Engineer: The target is an acylphosphatase from Lactobacillales, and the binder is a nanobody, numbered sequentially along its chain.

Target sequence: MRAVTLKATGRVQGVGFRWATKVAADKCGVNGIVRNLMDGSVFIEAEGEDQRVQVFIDVVRQSPTDFGKVKHLEVHEVEPQNYHDFRITN

Starting nanobody: QVQLQESGGGLVMTGGSLRLSCAVSGRTSSLSEYAWFRQAPGKEREFVSGMNLRFGLIYSADSVKDRFTISRDKTKNTVYLQMNSLKPEDTAVYYCAAARRYFSPETGEPVIIDYWGQGTQVTVSS

Computed backbone of the complex, before any changes:
């Protein structure tokens, strides 16, 4: 079990990024949340099997939509919250 | 170079359906994503639905989820947007878009080139 938070900065709002992230998370088999922040960034919590979480991080870093661009991705290891699905919360 | 041409827009009653088409021509083999965006009068252009070929994702904005479906006919090089249960707030100019992704030899970073159609008007009346 691995849990991370991600903060994606760049062209990440208004381009379908959150919805693409949700579908990517479901495809990777990770649980958590994604939401827009007021500073224009996107915040993500993701947890699951270690390799699945790493694949998901790699997808987000490359941007799950080609109309978006992640200029910077902060990644922090955290304790699992025991999510049962992946949801958009904002 | 890539050209996109939308068709299929028009006037439709609330609750009705339309199918938009986007004919894609030119150097299409390296395109990595197709999407539909829309712009209502006085509003910013907003994302509607996308098909990312790089990761195999189909995704849509919450406001159109379960009503709109993006699809592609590879044989005809055509992208579609099936629009069902239309509402007046769906009134907008709809744009087909495509993205090309390549790796820059100068910076080592991915470069994205966007291509956009001219748009097709969809008007949903009550």

Where does the nanobody sit?

Analyst: It covers the target's loop from S63 to F67, a helical face bearing W19, A20, V23 and K27, and nearby residues such as V15, G16, Q62 and K69. CDR2 lies along the helix, all three CDRs reach D66, and CDR1, CDR3 and framework residues surround F67. Every structure and binding outcome here comes from computation, with nothing measured.

Engineer: Each mutant is compared with the parent, the best design so far. What happens with F55M in CDR2 plus A99M in CDR3?

Analyst: Predicted affinity falls sharply. The binder's F55 rests against the target's V59, Q62 and P64, and of these methionine keeps only V59. M99 still meets D66 and F67, but the binder's N52 loses its hydrogen bond to D66. Losing the broad ring may matter, though either substitution could be responsible.

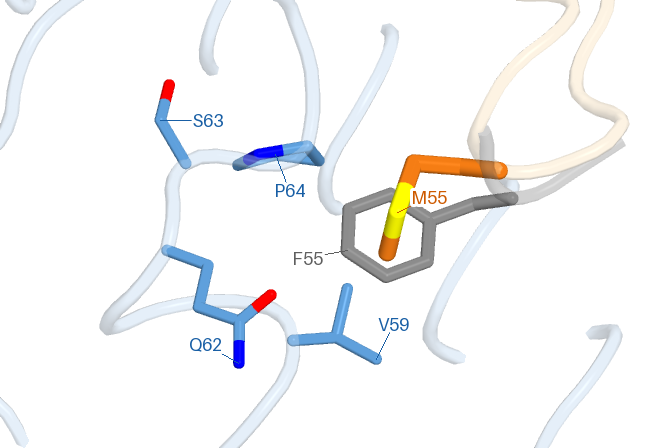
F55M beside target V59, Q62, S63 and P64, with the old side chain gray, the new one orange and target residues blue. Only one of the repeated predictions is pictured each time, with dashes for its possible hydrogen bonds; the description keeps to bonds found in a majority of the models.

Engineer: And Y59W, in the binder's CDR2?

Analyst: The modelled interaction gets weaker. Tryptophan keeps the packing on target W19, A20, V23 and T65, but gives up G16 and the hydrogen bond to T65. Other CDR2 hydrogen bonds go too, despite new CDR3 contacts, suggesting that the larger ring unsettles its loop.

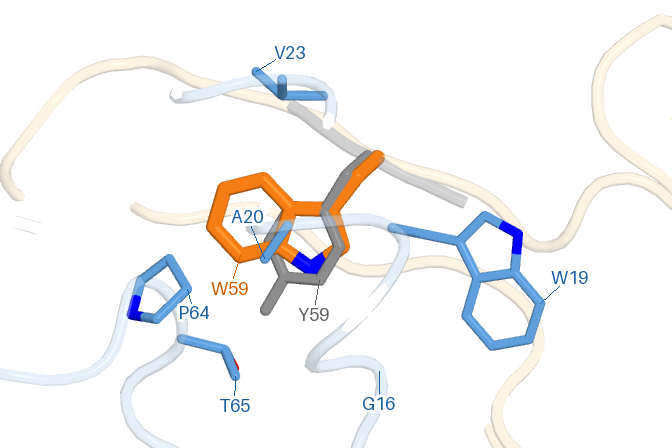
Y59W with target G16, W19, A20, V23, P64 and T65.

Engineer: What about F55D with R101A in CDR3?

Analyst: That is a large predicted loss, with no reliable binding pose. Aspartate puts a charge where a ring lay against target V59 and P64, and alanine cannot make R101's salt bridge to D66. Their effects can't be separated.

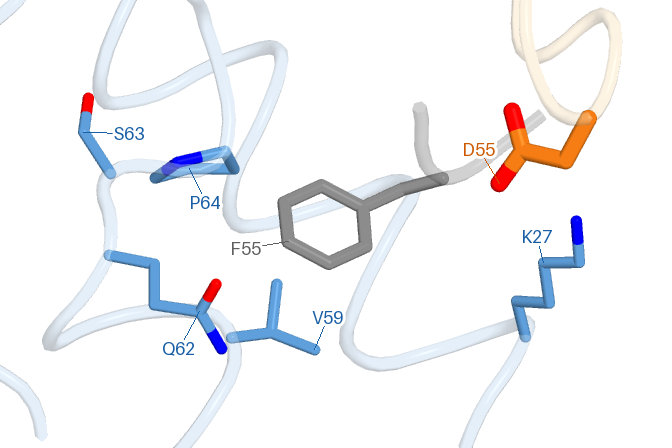
F55D laid onto the parent's pose, with target K27, V59, Q62, S63 and P64.

Engineer: How does R54L in CDR2 fare?

Analyst: It is predicted to be very harmful, leaving the placement uncertain. Arginine forms a salt bridge with target D66 and a hydrogen bond to the S63 backbone. Leucine's hydrocarbon side chain can do neither, which probably explains the result.

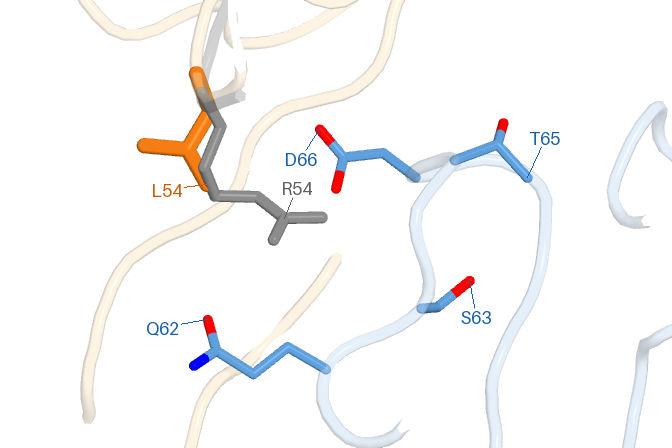
R54L near target Q62, S63, T65 and D66.

Engineer: And I112S in CDR3?

Analyst: The modelled interface improves. Isoleucine only leans on target D66, whereas serine hydrogen-bonds to its backbone. The binder's R101 also gains packing on D66 and a bond to the Q62 backbone. A small polar group seems better suited to this polar spot. This mutant becomes the parent.

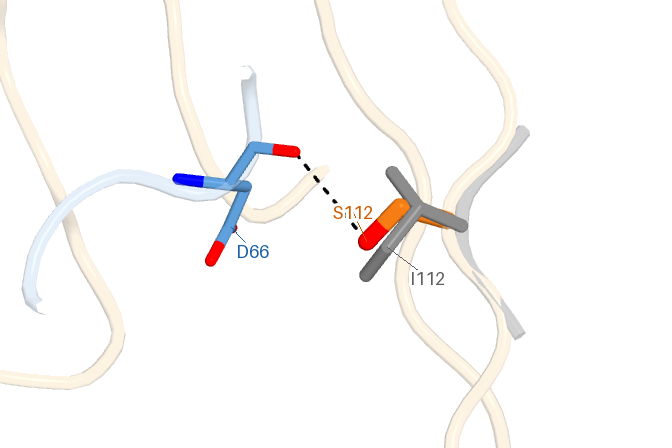
I112S next to target D66.

Engineer: What do G56N in CDR2 and P110Y in CDR3 do?

Analyst: Predicted affinity rises, and both carry forward. Position 56 keeps its backbone hydrogen bond to target K27, position 110 only grazes K69 before and after, and R101 stops packing on D66. These contacts don't explain the gain or show which substitution provides it.

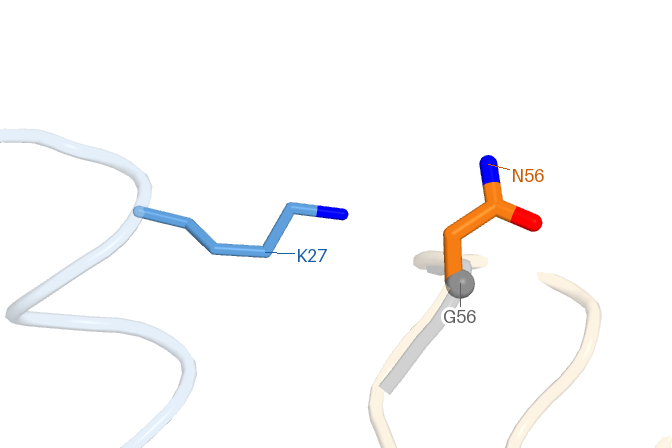
G56N beside target K27.

Engineer: How about A98M and R101Y, both in CDR3?

Analyst: The pair is predicted to be helpful and joins the parent. Methionine, like alanine, only brushes target F67. Tyrosine gives up arginine's hydrogen bond to the Q62 backbone and sits lightly by Q62 and D66, while the binder's R54 picks up a bond to that backbone. The handover may help, but neither substitution can be credited alone.

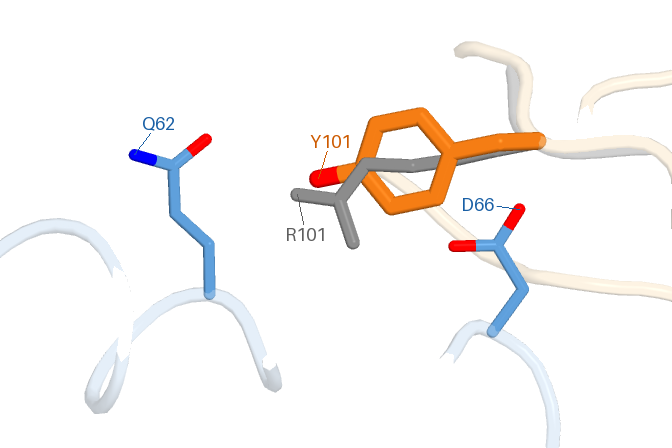
R101Y near target Q62 and D66.

Engineer: What comes of L57V with Y59K in CDR2?

Analyst: The modelled interface deteriorates badly, and the pose moves. Valine keeps target V23 but loses A24 and P64. Lysine keeps W19 and A20 but loses G16, V23 and the hydrogen bond to T65. Together they probably cover this largely nonpolar face too poorly.

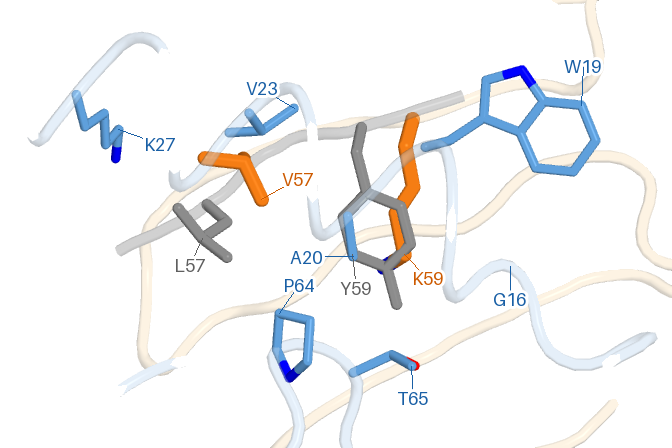
Y59K and L57V with target G16, W19, A20, V23, K27, P64 and T65.

Engineer: And S112Y?

Analyst: Predicted affinity drops steeply. Tyrosine trades serine's bond to the target's D66 backbone for packing on K69. The parent's links to K69, a salt bridge from E109 and a backbone hydrogen bond from Y110, also disappear. Since serine outperforms isoleucine too, this position appears to favor a small polar side chain.

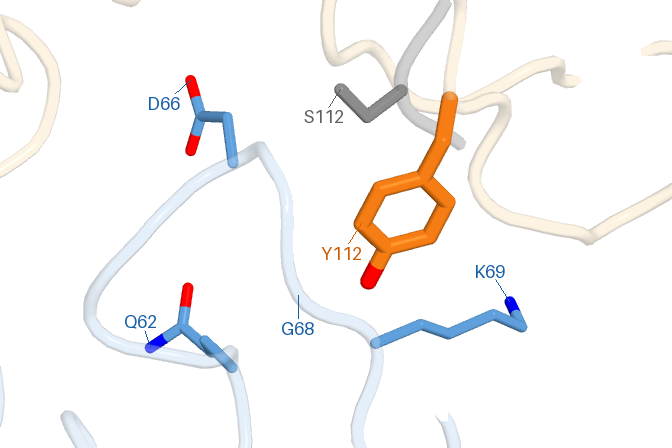
S112Y among target Q62, D66, G68 and K69.

Engineer: What about A35W in CDR1 with E109W in CDR3?

Analyst: The result is a large predicted loss, with no dependable pose. A35 lies against target F67, where tryptophan may not fit, and replacing E109 removes the charge that pairs with K69. Either could account for it.

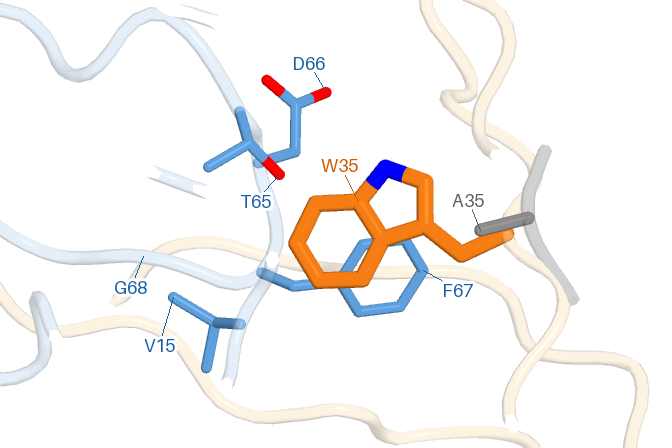
A35W laid onto the parent's pose, with target V15, T65, D66, F67 and G68.

Engineer: How do R54Y and Y59M do together?

Analyst: They are predicted to be highly harmful, and the complex has no convincing arrangement. Tyrosine lacks the charge R54 offers target D66, while methionine lacks both Y59's ring against the helix and its hydroxyl for T65. The blame can't be divided from this mutant.

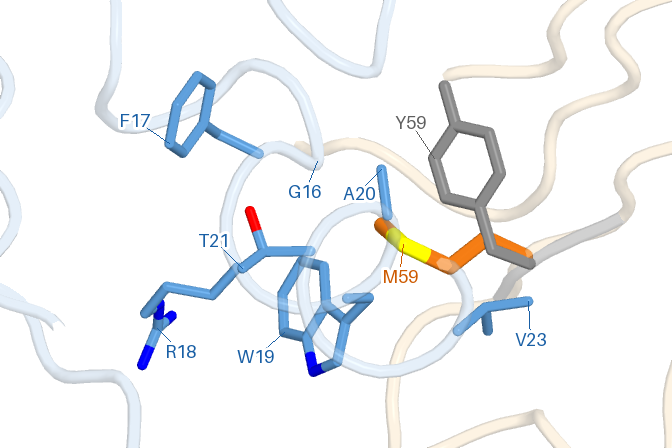
Y59M laid onto the parent's pose, with target G16, F17, R18, W19, A20, T21 and V23.

Engineer: And R54G with M98W?

Analyst: The modelled interaction gets much weaker. Glycine holds no lasting contact where arginine engaged target Q62, S63 and D66, and W98 still only skims F67. The binder's Y101 gains packing on Q62 and S63, but S32 loses its bond to D66 and E109 its bridge to K69. The missing arginine is the likelier cause, though it isn't isolated here.

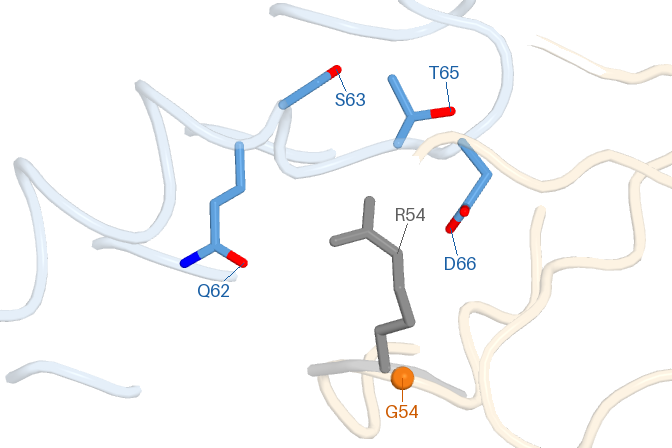
R54G near target Q62, S63, T65 and D66.

Engineer: What does A35Y do alone?

Analyst: Predicted affinity falls a long way, and no trustworthy pose emerges. Alanine's methyl group helps line the space that receives target F67. A ring probably crowds that space, which would also fit the mutant carrying A35W.

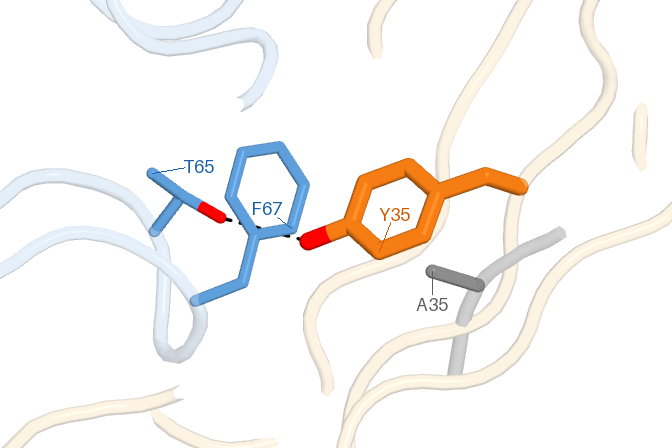
A35Y beside target T65 and F67.

Engineer: And L57I?

Analyst: It is predicted to be harmless, with about the same result, so the parent keeps leucine. Isoleucine retains target V23 and exchanges A24 and P64 for A20, while the binder's N52 loses its bond to the P64 backbone. A nonpolar side chain of the same size seems to serve about as well.

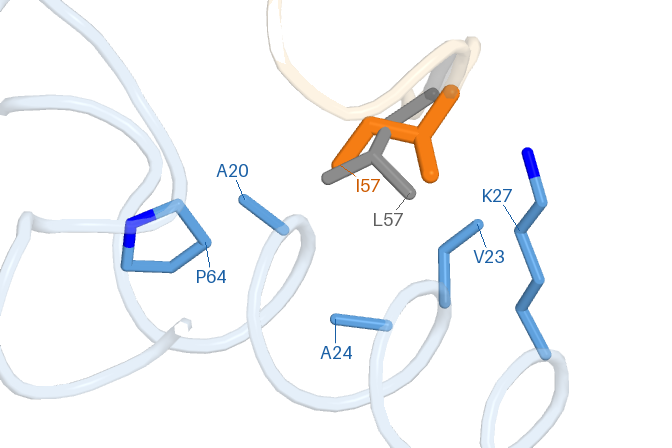
L57I with target A20, V23, A24, K27 and P64.

Engineer: What happens with A99L and Y101F in CDR3?

Analyst: The modelled interface deteriorates severely, leaving the pose unresolved. A99 sits against target D66 and F67, while Y101 has only glancing contact with Q62 and D66. Crowding by leucine is plausible and would fit the mutant carrying A99M, but neither enlargement appears alone, and the lost hydroxyl could matter.

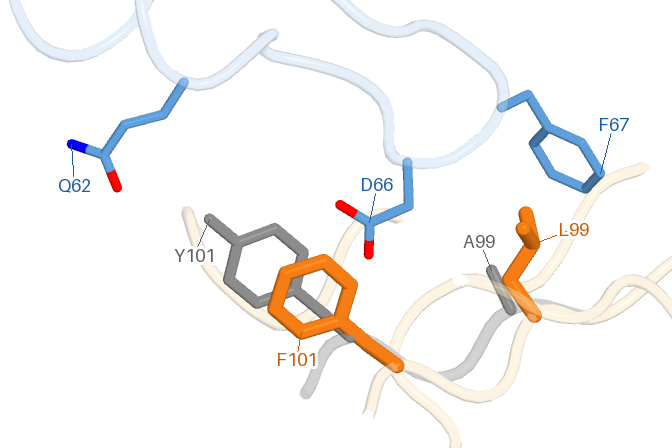
A99L and Y101F near target Q62, D66 and F67.

Engineer: How does R54Y fare by itself?

Analyst: It brings a large predicted loss, with no credible pose, even though the binder's Y59 is intact. Tyrosine can donate a hydrogen bond, but apparently cannot replace a charged group that pairs with target D66 while reaching the backbones of Q62 and S63.

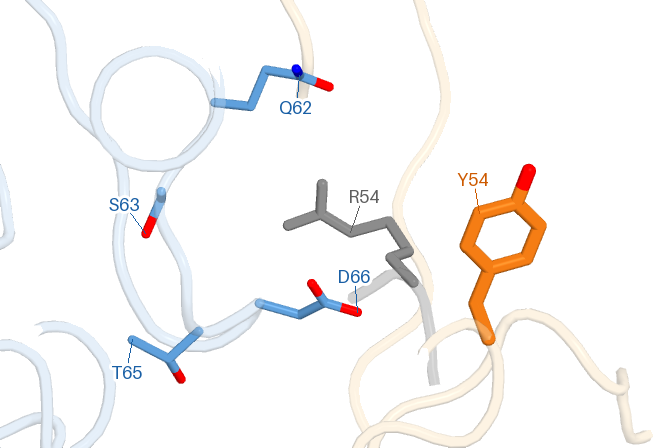
R54Y laid onto the parent's pose, with target Q62, S63, T65 and D66.

Engineer: And R54T with Y59M?

Analyst: Predicted affinity plunges, and the placement is again uncertain. Threonine is short and uncharged, so it is unlikely to reproduce arginine's links to the target loop. Methionine also removes the hydroxyl that bonds to T65, but its own cost remains unknown because it only appears alongside a change at 54.

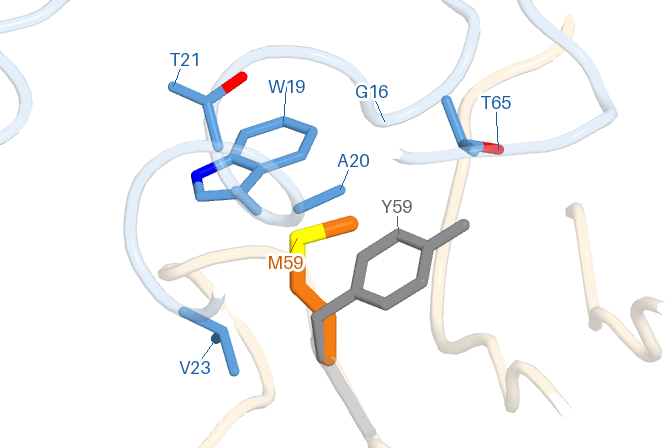
Y59M laid onto the parent's pose, with target G16, W19, A20, T21, V23 and T65.

Engineer: What about E33V in CDR1 with N52I in CDR2?

Analyst: This mutant is predicted to be very harmful and has no well-defined pose. E33 hydrogen-bonds to target T65 and the D66 backbone, and N52 to D66 and the P64 backbone. Nonpolar side chains cannot make those bonds, which together seem to outweigh any relief from removing E33's negative charge near D66.

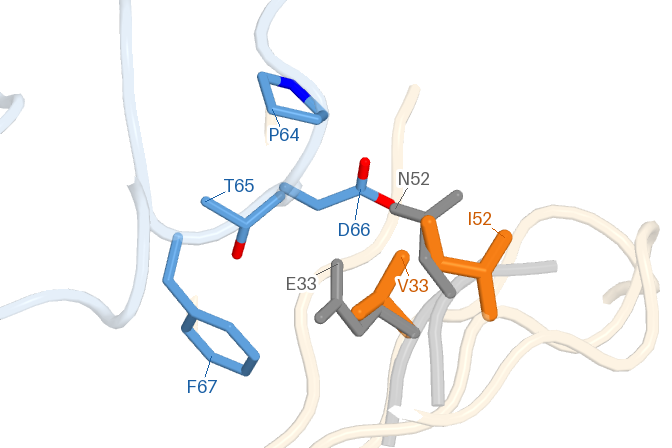
E33V and N52I laid onto the parent's pose, with target P64, T65, D66 and F67.

Engineer: And L57R?

Analyst: The modelled interaction becomes far weaker. Arginine keeps target V23 but loses A24 and P64, and brings a positive charge close to K27. The binder's N52 and R54 also lose their bonds to the target backbone. Repulsion and poorer nonpolar packing are likely causes, consistent with isoleucine being tolerated.

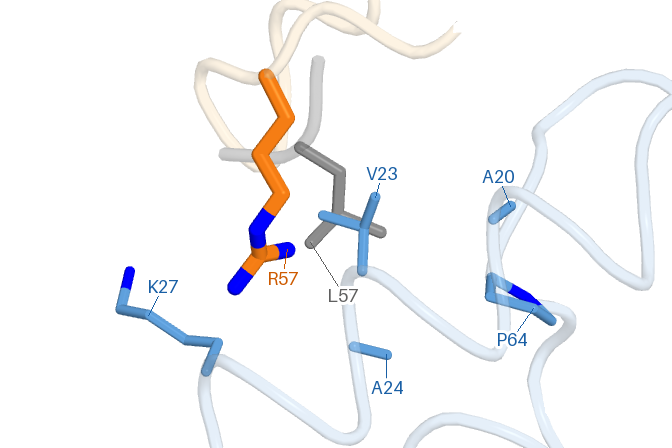
L57R with target A20, V23, A24, K27 and P64.

Engineer: Which design comes out best overall?

Analyst: The one carrying G56N, A98M, R101Y, P110Y and I112S. It is a large predicted gain over the start, and its interface is modelled with confidence.

Final sequence: QVQLQESGGGLVMTGGSLRLSCAVSGRTSSLSEYAWFRQAPGKEREFVSGMNLRFNLIYSADSVKDRFTISRDKTKNTVYLQMNSLKPEDTAVYYCAMARYYFSPETGEYVSIDYWGQGTQVTVSS

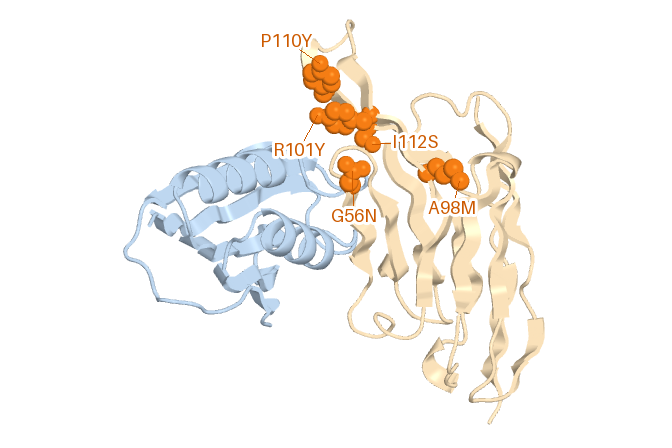
The final complex, with the target pale blue, the binder pale orange and side chains that differ from the start as orange spheres.

Engineer: So what does this target want from a binder?

Analyst: The predictions favor polar partners for its loop from Q62 to D66: arginine at binder position 54, a small hydrogen-bonding serine at 112, and probably the existing S32, E33 and N52. Target F67 appears to need room, with alanine at binder position 35 and probably 99, inside a lining that includes F37 and W116.

On the helical face, they favor tyrosine at binder position 59, which combines packing with a bond to target T65, and leucine or isoleucine at 57. The binder's F55, against V59 and P64, and E109, paired with K69, look worth keeping, though they only change in combination. Positions 56, 98, 101 and 110 contribute as pairs, with no individual preference established.

The changes to avoid, by these predictions, are replacing R54, putting bulk at 35 or 112, enlarging the ring at 59, and placing a positive charge at 57 beside the target's K27.